A lysine, flanked along its strand by a tryptophan and a histidine, marks this site on the LPS export ABC transporter periplasmic protein LptC from Bacteroidota.

Target sequence: MIVKRFSYFFFIGFIVSCNSTSSFTEINPAIFDNKSSSSTFIIQRMDFIETYISKIDFKANDSDKLNTNELDVQGDKRIITTNESEKNIVLRNNSIVRVWYKDHLVNNFIKSKVFYYENDKLICIKLYEILPNEFNIATLYKRTIYFHNDLPISDSDAFNQTNNTQTLAFLGREYLKNEYLSLK

Starting minibinder, 72 residues: MSAEIYTVRLRLTRAERREIARRAESSGGDVSPVELARRRAVRLAEELMDALADGRPFDPSPYSLTVSRRRR

In silico complex, binder last:
């Protein structure tokens, strides 16, 4: 059982007022200078993002069951698979809202990168790595990065030397451009 | 905030051990039972990863596995 998902789902339900994104899009830069205000804002922003993400993911999973439209632009899910890679793109009203890249690597290593967008701006990155272990154990690593106005406001592994936050943010913005081009 | 580490442990029942042994024997000794158990654990961890990435619920009870979370 994934205890984090239950706890997070419960909090998102109570922060329904955060669905009003306009209240967060007018954030005064001076708020970042106020340490106590900044902390409260960051928590509220992360909760808002997770609520938004949950709606994207729910819509995408629901449309997989029902949608057979060949011009499916409302919650459409596209999966492109090669021998070692899979790409999954979710659209909402002709806008890309999620892109998921999954790669199977040597020695049973598996990596996934998930990018979420709101109004064509990167709002969240979720990274996963599966490392095989001995016998009956595998390890799953998860890193989450949240953004507000293109700036990272939280990164669960901010000092990662291999994949620094700014490089991942740049990739997320470039991936969005590339995926829009590939749709045309 | 810290990265999350999930440990996916497959708890093998007697029936599962017999099935793994049967598959290893059917391979003519090309794949050991230990390697088959490792591959199964990795495959189940991938199902957990896919469920997390896709925002779907994951129920470990049908797989005889334990999932624990630690911060690193």
């Amino acid at each position: 059982m994934i205890v984090k998902r239950f706890s997070y789902f419960f909090f998102i339900g109570f922060i329904v007022s955060c669905n009003s994104t306009s209240s967060f899009t007018e954030i005064n830069p001076a708020i970042f200078d106020n340490k106590s205000s900044s902390s409260t804002f960051i928590i509220q922003r992360m909760d808002f993002i997770e609520t938004y993400i949950s709606k994207i993911d729910f819509k995408a999973n629901d449309s997989d069951k029902l949608n057979t439209n060949e011009l499916d632009v409302q919650g459409d899910k596209r999966i492109i698979t090669t021998n070692e890679s899979e790409k999954n793109i979710v659209l909402r009203n002709n806008s890309i809202v999620r892109v998921w890249y999954k790669d199977h690597l040597v020695n049973n290593f598996i990596k996934s990168k998930v990018f979420y967008y709101e109004n064509d701006k990167l709002i969240c990155i979720k990274l996963y790595e599966i490392l095989p272990n001995e016998f009956n154990i595998a390890t799953l690593y998860k890193r989450t990065i949240y953004f507000h106005n293109d700036l990272p406001i939280s990164d669960s592994d901010a000092f990662n030397q291999t994949n620094n936050t700014q490089t991942l943010a740049f990739l997320g913005r470039e991936y969005l451009k590339n995926e829009y081009l590939s749709l045309k | 905030m810290s990265a999350e580490i999930y440990t996916v442990r497959l708890r093998l029942t007697r029936a599962e051990r017999r099935e793994i042994a049967r598959r290893a024997e059917s391979s003519g000794g090309d794949v050991s039972p230990v390697e088959l158990a490792r591959r199964r654990a990795v495959r189940l961890a991938e199902e957990l990863m896919d469920a997390l990435a896709d925002g779907r619920p994951f129920d470990p009870s049908p797989y005889s596995l334990t999932v624990s979370r630690r911060r690193r």

That lysine is target K102. The binder's second helix lies across it, while the binder's first strand pairs with the target backbone from N136 to K142. Every structure here, like every gain, loss or neutral effect, is a computational estimate rather than a measurement. Each step alters the incumbent, the best design so far.

## Step 1: V42L

Problem. Binder V42, in the second helix, rests against target N108 and P132. What does lengthening it to leucine do?

Solution. Computed binding stays about the same, and the incumbent stands. L42 keeps N108 but leaves P132, so the extra carbon appears to add little.

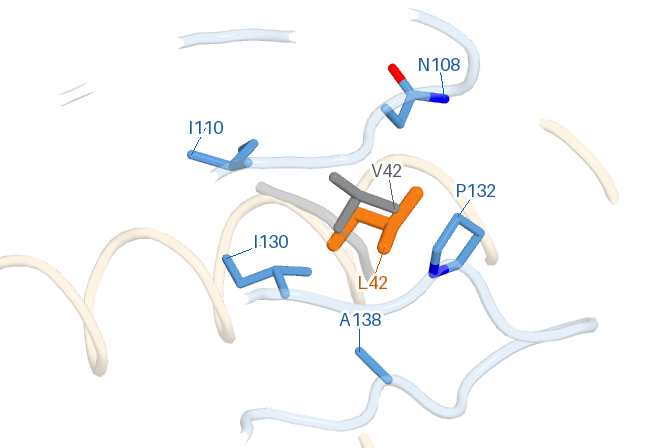
V42L, with the old side chain gray, the new one orange, and target N108, I110, I130, P132 and A138 blue. The close-ups each come from a single predicted structure, whose polar contacts are dashed; some don't hold up in repeat predictions, and the text doesn't count them.

## Step 2: L12F, E46N, D54P, R69E

Problem. In the binder's second helix, E46 forms a salt bridge with target K102 and a hydrogen bond with H104, while D54 pairs with target K77 and R98. Binder L12 and R69 lack lasting contacts. How do these substitutions fare together?

Solution. The variant ranks far worse and is dropped. It cannot be placed reliably on the target. Losing acidic groups or straining the helix with proline could be responsible, but neither is isolated.

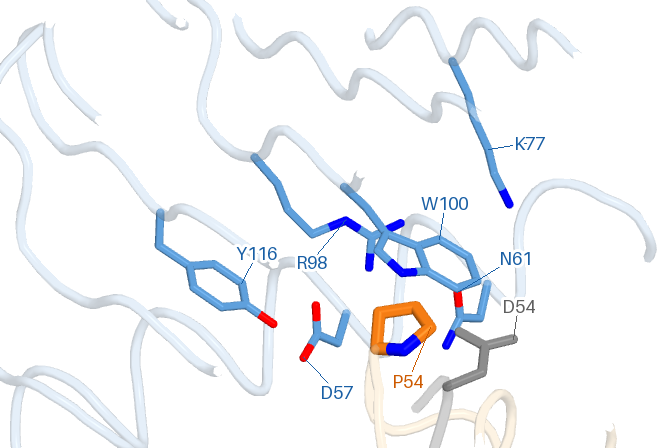
D54P, with target D57, N61, K77, R98, W100 and Y116.

## Step 3: R56S

Problem. Binder loop residue R56 leans on target N61. What happens with a short serine there?

Solution. The substitution is predicted to be tolerated, with essentially no change, and is not adopted. S56 has no persistent target partner, suggesting that arginine's contact contributes little.

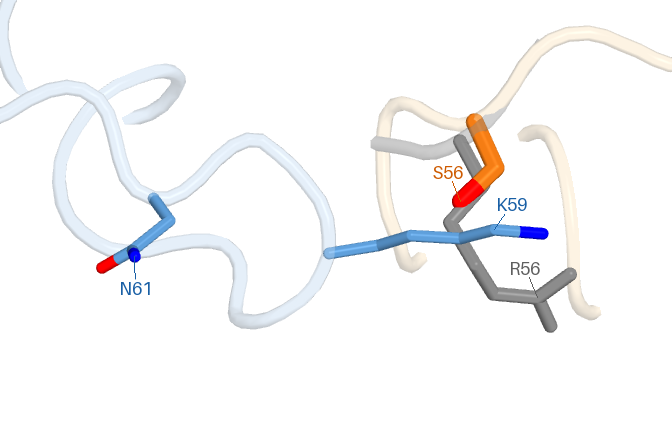
R56S, with target K59 and N61.

## Step 4: T66S

Problem. Binder T66, in the second strand, makes no regular target contact. Does removing its methyl group matter?

Solution. Computed binding goes up, and T66S is kept. Serine also stays off the target. A backbone hydrogen bond appears from binder L52 to target Y128, so any benefit seems indirect.

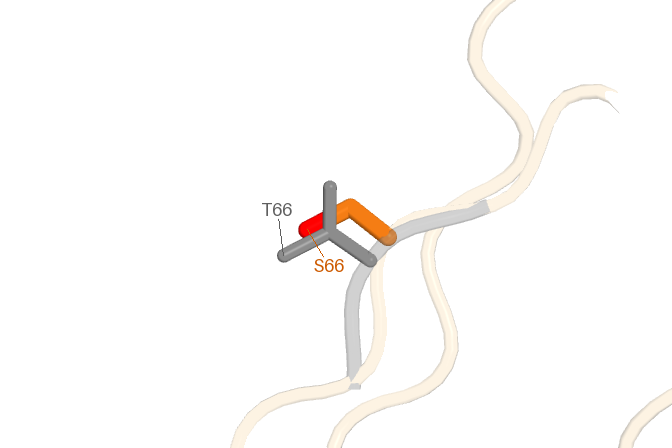
T66S, with no target residue near enough to draw.

## Step 5: Y6W

Problem. Binder Y6, in the first strand, pairs its backbone with target L140 and lies against L140 and K142. How does tryptophan compare?

Solution. Predicted binding is weaker, so tyrosine stays. W6 retains the backbone bond but loses the packing, and the bond from binder L52 to target Y128 disappears. The larger ring probably fits this surface less well.

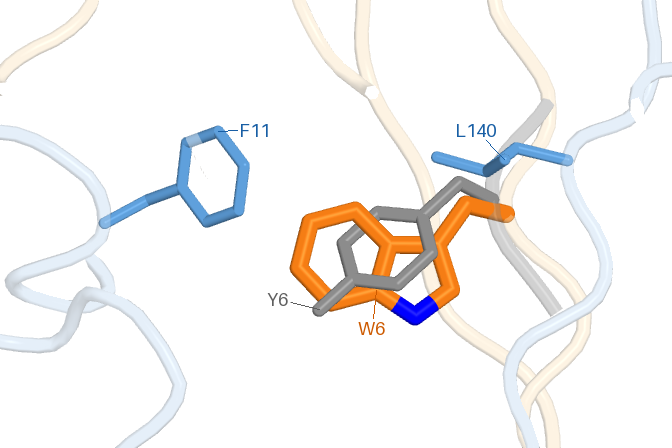
Y6W, with the old binder overlaid on the new pose, and target F11 and L140.

## Step 6: Y6R, Y63R

Problem. Arginine replaces both binder Y6, which touches target L140 and K142, and Y63, a loop residue without a steady partner. What follows?

Solution. The pair ranks worse and is discarded. The binder shifts, R6 keeps only its backbone bond, and binder E4 loses its salt bridge to target K142. A positive charge may sit poorly beside that lysine, though Y63R could contribute.

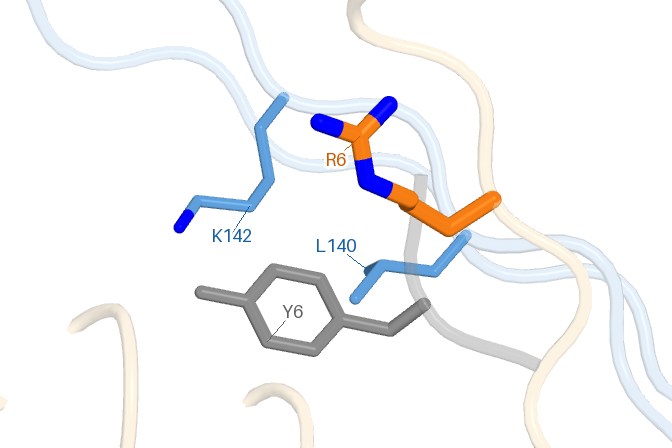
Y6R, with target L140 and K142.

## Step 7: M1I, A3I, I5Q, M49I

Problem. Binder M1 grazes target S154 and S156, and first-strand A3 and I5 touch target Y141. Helical M49 spreads across target K102, I110, S112, Y128, I130 and L140. What does replacing all four do?

Solution. The modelled interface deteriorates sharply, and the incumbent stays. In a shifted pose, I49 misses K102, I110 and S112, and position 3 loses its backbone bond to S156. Q5 still meets Y141, and I1 reaches target F159. Branched isoleucine may lack methionine's reach, but the blame cannot be apportioned.

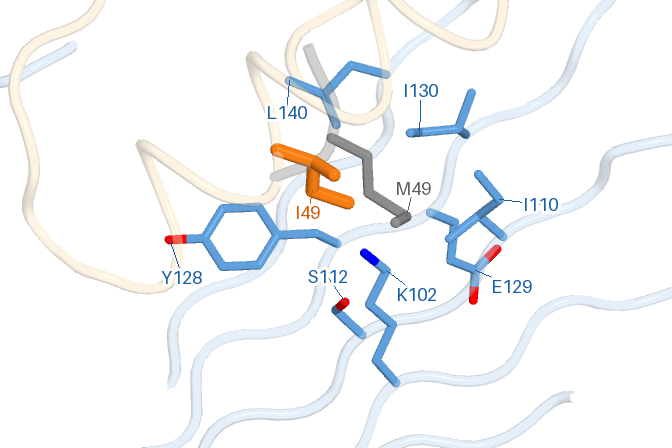
M49I, with target K102, I110, S112, Y128, E129, I130 and L140.

## Step 8: I20F, R23E, E46R, R56Y

Problem. Binder E46 engages target K102, H104 and I110, and binder R56 touches target N61. First-helix I20 and R23 lie off the interface. How does this combination rank?

Solution. It ranks far worse and is set aside. Y56 still touches N61, while R46 meets target I110 and I130 but bonds to neither K102 nor H104. Reversing the charge beside the lysine is a plausible, unisolated cause.

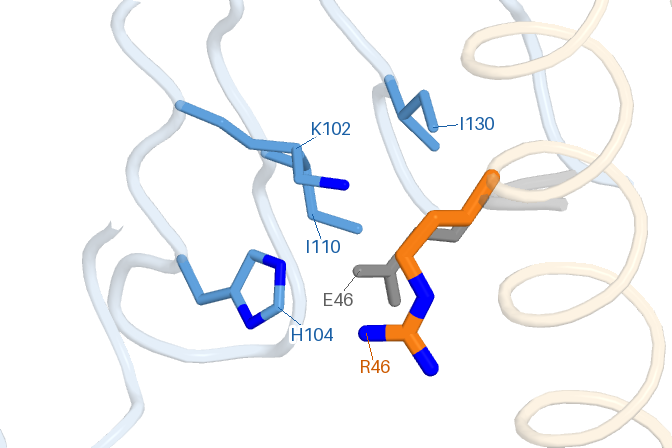
E46R, with target K102, H104, I110 and I130.

## Step 9: E4P, L10F, V42I, A45M

Problem. On the binder's first strand, E4 and L10 pair with the backbones of target K142 and N136. Helical V42 and A45 touch target P132 and I130, respectively. What comes of these substitutions?

Solution. Predicted binding is far weaker, and none is kept. No dependable pose emerges. Proline lacks the amide hydrogen used in strand pairing, and the larger side chains may crowd the interface; either could explain the result.

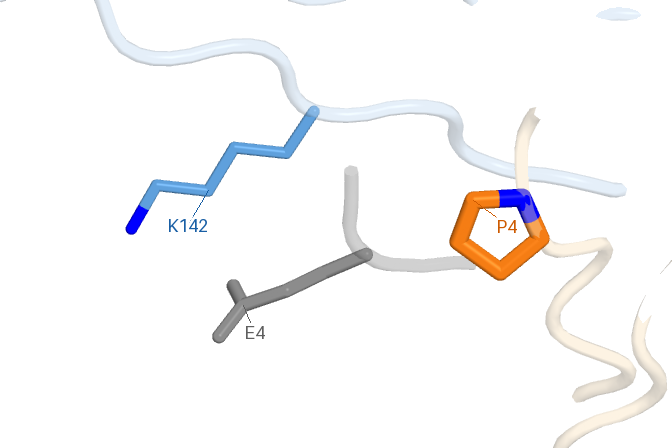
E4P, with the variant overlaid on the earlier pose, and target K142.

## Step 10: E46N

Problem. Binder E46 bonds to target K102 and H104 and touches I110. What does asparagine do on its own?

Solution. Computed binding goes down steeply, so glutamate remains. N46 keeps only the I110 contact. Glutamate's charge and reach probably both matter, which also fits steps 2 and 8.

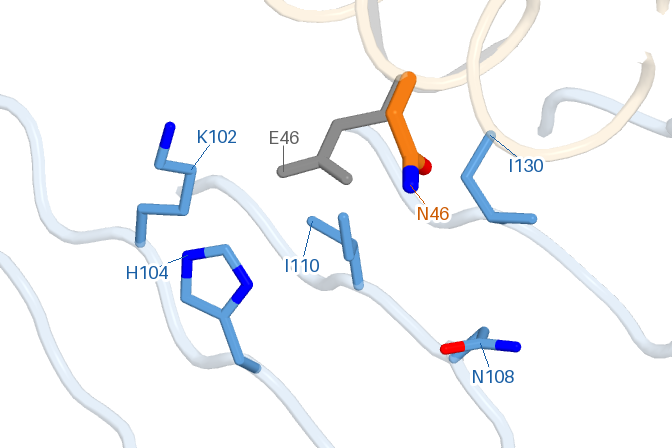
E46N, with target K102, H104, N108, I110 and I130.

## Step 11: L10V, D50G

Problem. Binder L10 touches and hydrogen-bonds to target N136. Helical D50 lies against target W100 and forms a salt bridge with K102. What if both shrink?

Solution. The pair is predicted to be severely damaging and is rejected. V10 keeps its backbone bonds without the packing, G50 loses both partners, and binder E46 loses its bond to target H104. The missing charge and glycine's flexibility are likely factors, though L10V may share responsibility.

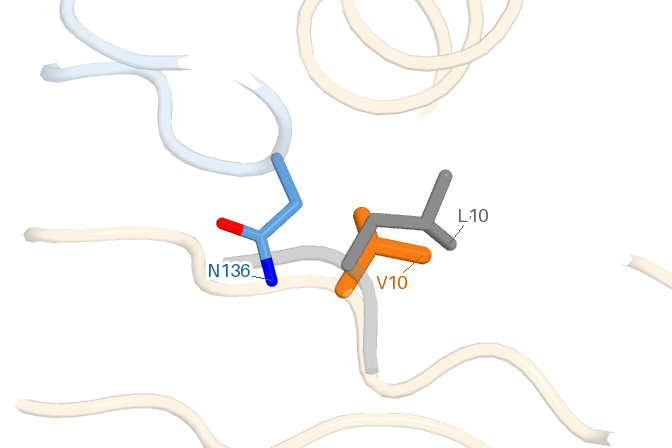
L10V, with the old binder overlaid on the new pose, and target N136.

## Step 12: A3L

Problem. Binder A3, early in the first strand, touches target Y141 and pairs with the backbone of S156. How does leucine fare?

Solution. Predicted binding is stronger, and A3L joins the incumbent. L3 preserves the backbone bond and settles against target R143, while binder M1 reaches target Y146. Leucine may help by covering the arginine's hydrocarbon stem.

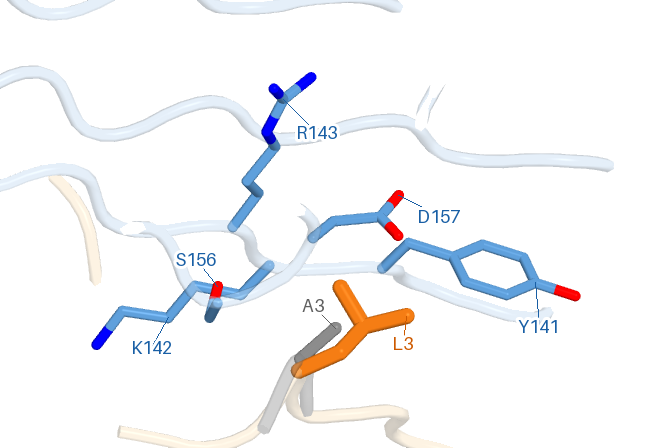
A3L, with target Y141, K142, R143, S156 and D157.

## Step 13: L52H

Problem. Binder L52, late in the second helix, sits against target Y128. What does histidine change?

Solution. The design ranks far worse, and leucine is retained. H52 still touches Y128, but binder L3 leaves target R143 and binder E4 loses its salt bridge to target K142. A polar ring may suit this hydrophobic spot poorly.

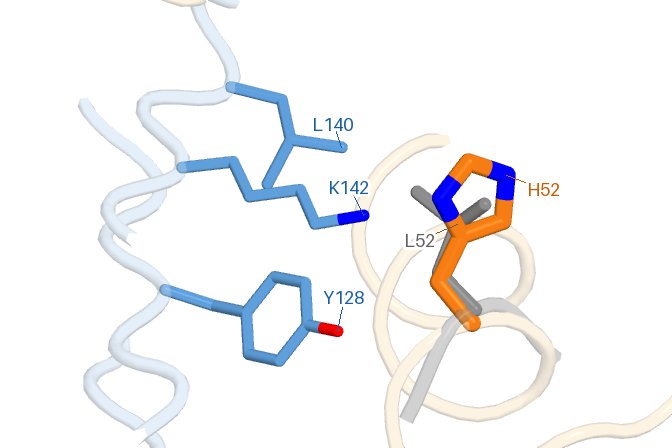
L52H, with target Y128, L140 and K142.

## Step 14: T13S, R23E, L44A, E47A

Problem. Binder T13 lies in a loop, R23 in the first helix, and L44 and E47 in the second. None consistently touches the target. What does substituting them do?

Solution. Computed binding goes up, and all four are carried forward. The new residues also stay clear of the target, and binder L10 loses its packing against target N136. The contacts do not explain the gain.

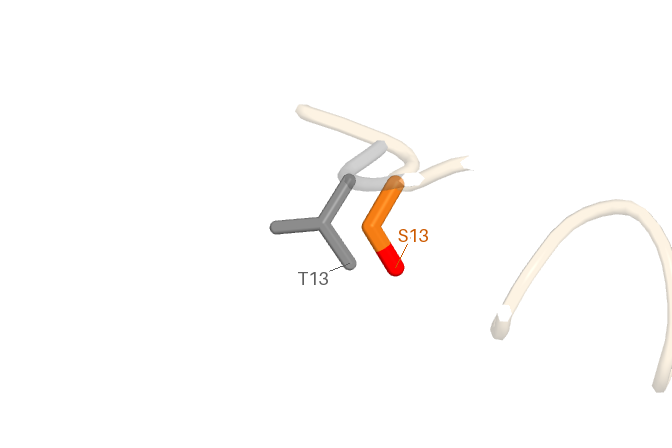
T13S, with no target residue within drawing distance.

## Step 15: Y6N

Problem. Binder Y6 lies against target L140 and pairs with its backbone. What happens with a small, polar asparagine?

Solution. The modelled interface deteriorates greatly, so the incumbent holds. The pose shifts: N6 bonds to target K142 and S156, and binder E4 loses its backbone pairing with K142. Together with steps 5 and 6, this suggests that tyrosine's fit against L140 helps seat the strand.

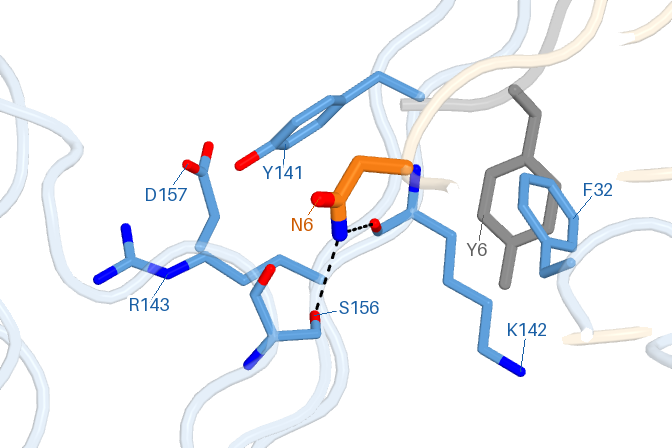
Y6N, with the old binder overlaid on the new pose, and target F32, Y141, K142, R143, S156 and D157.

## Step 16: S26A, L65V

Problem. Binder S26, in the first helix, and L65, in the second strand, have no lasting target contacts. How do alanine and valine compare?

Solution. The variant ranks better and becomes the incumbent. Neither new residue engages the target. Alanine favors helices and valine favors strands, so the fold may be steadier, though neither substitution is tested alone.

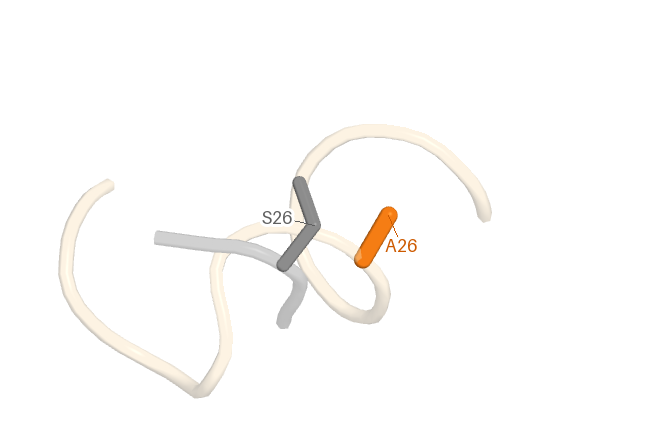
S26A, with no target residue close enough to show.

## What the target wants

The best design comes from step 16 and ranks far better than the start. It carries A3L, T13S, R23E, S26A, L44A, E47A, L65V and T66S.

Final sequence: MSLEIYTVRLRLSRAERREIAREAEASGGDVSPVELARRRAVRAAEALMDALADGRPFDPSPYSVSVSRRRR

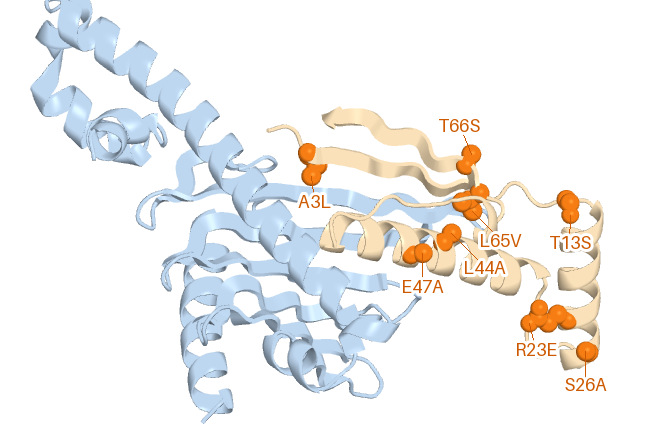
The final complex, with the target pale blue, the binder pale orange, and side chains that differ from the start as orange spheres.

The predictions favor a binder strand paired with target N136 to K142, carrying leucine at position 3 against R143, glutamate at 4 beside K142, and tyrosine at 6 over L140. On the binder's second helix, the clearest preferences are glutamate at 46 for target K102 and H104, and leucine at 52 for target Y128. Flexible M49 and acidic D50 and D54 also seem worth keeping in the binder, although they are changed only in combinations.

The predictions disfavor removing the acid at binder position 46, placing histidine at 52, or exchanging Y6 for tryptophan or asparagine. More tentatively, they disfavor arginine at 6 and proline or glycine in the contacting strand and helix. Binder positions 42 and 56 allow some latitude, and modest substitutions away from the interface can strengthen predicted binding.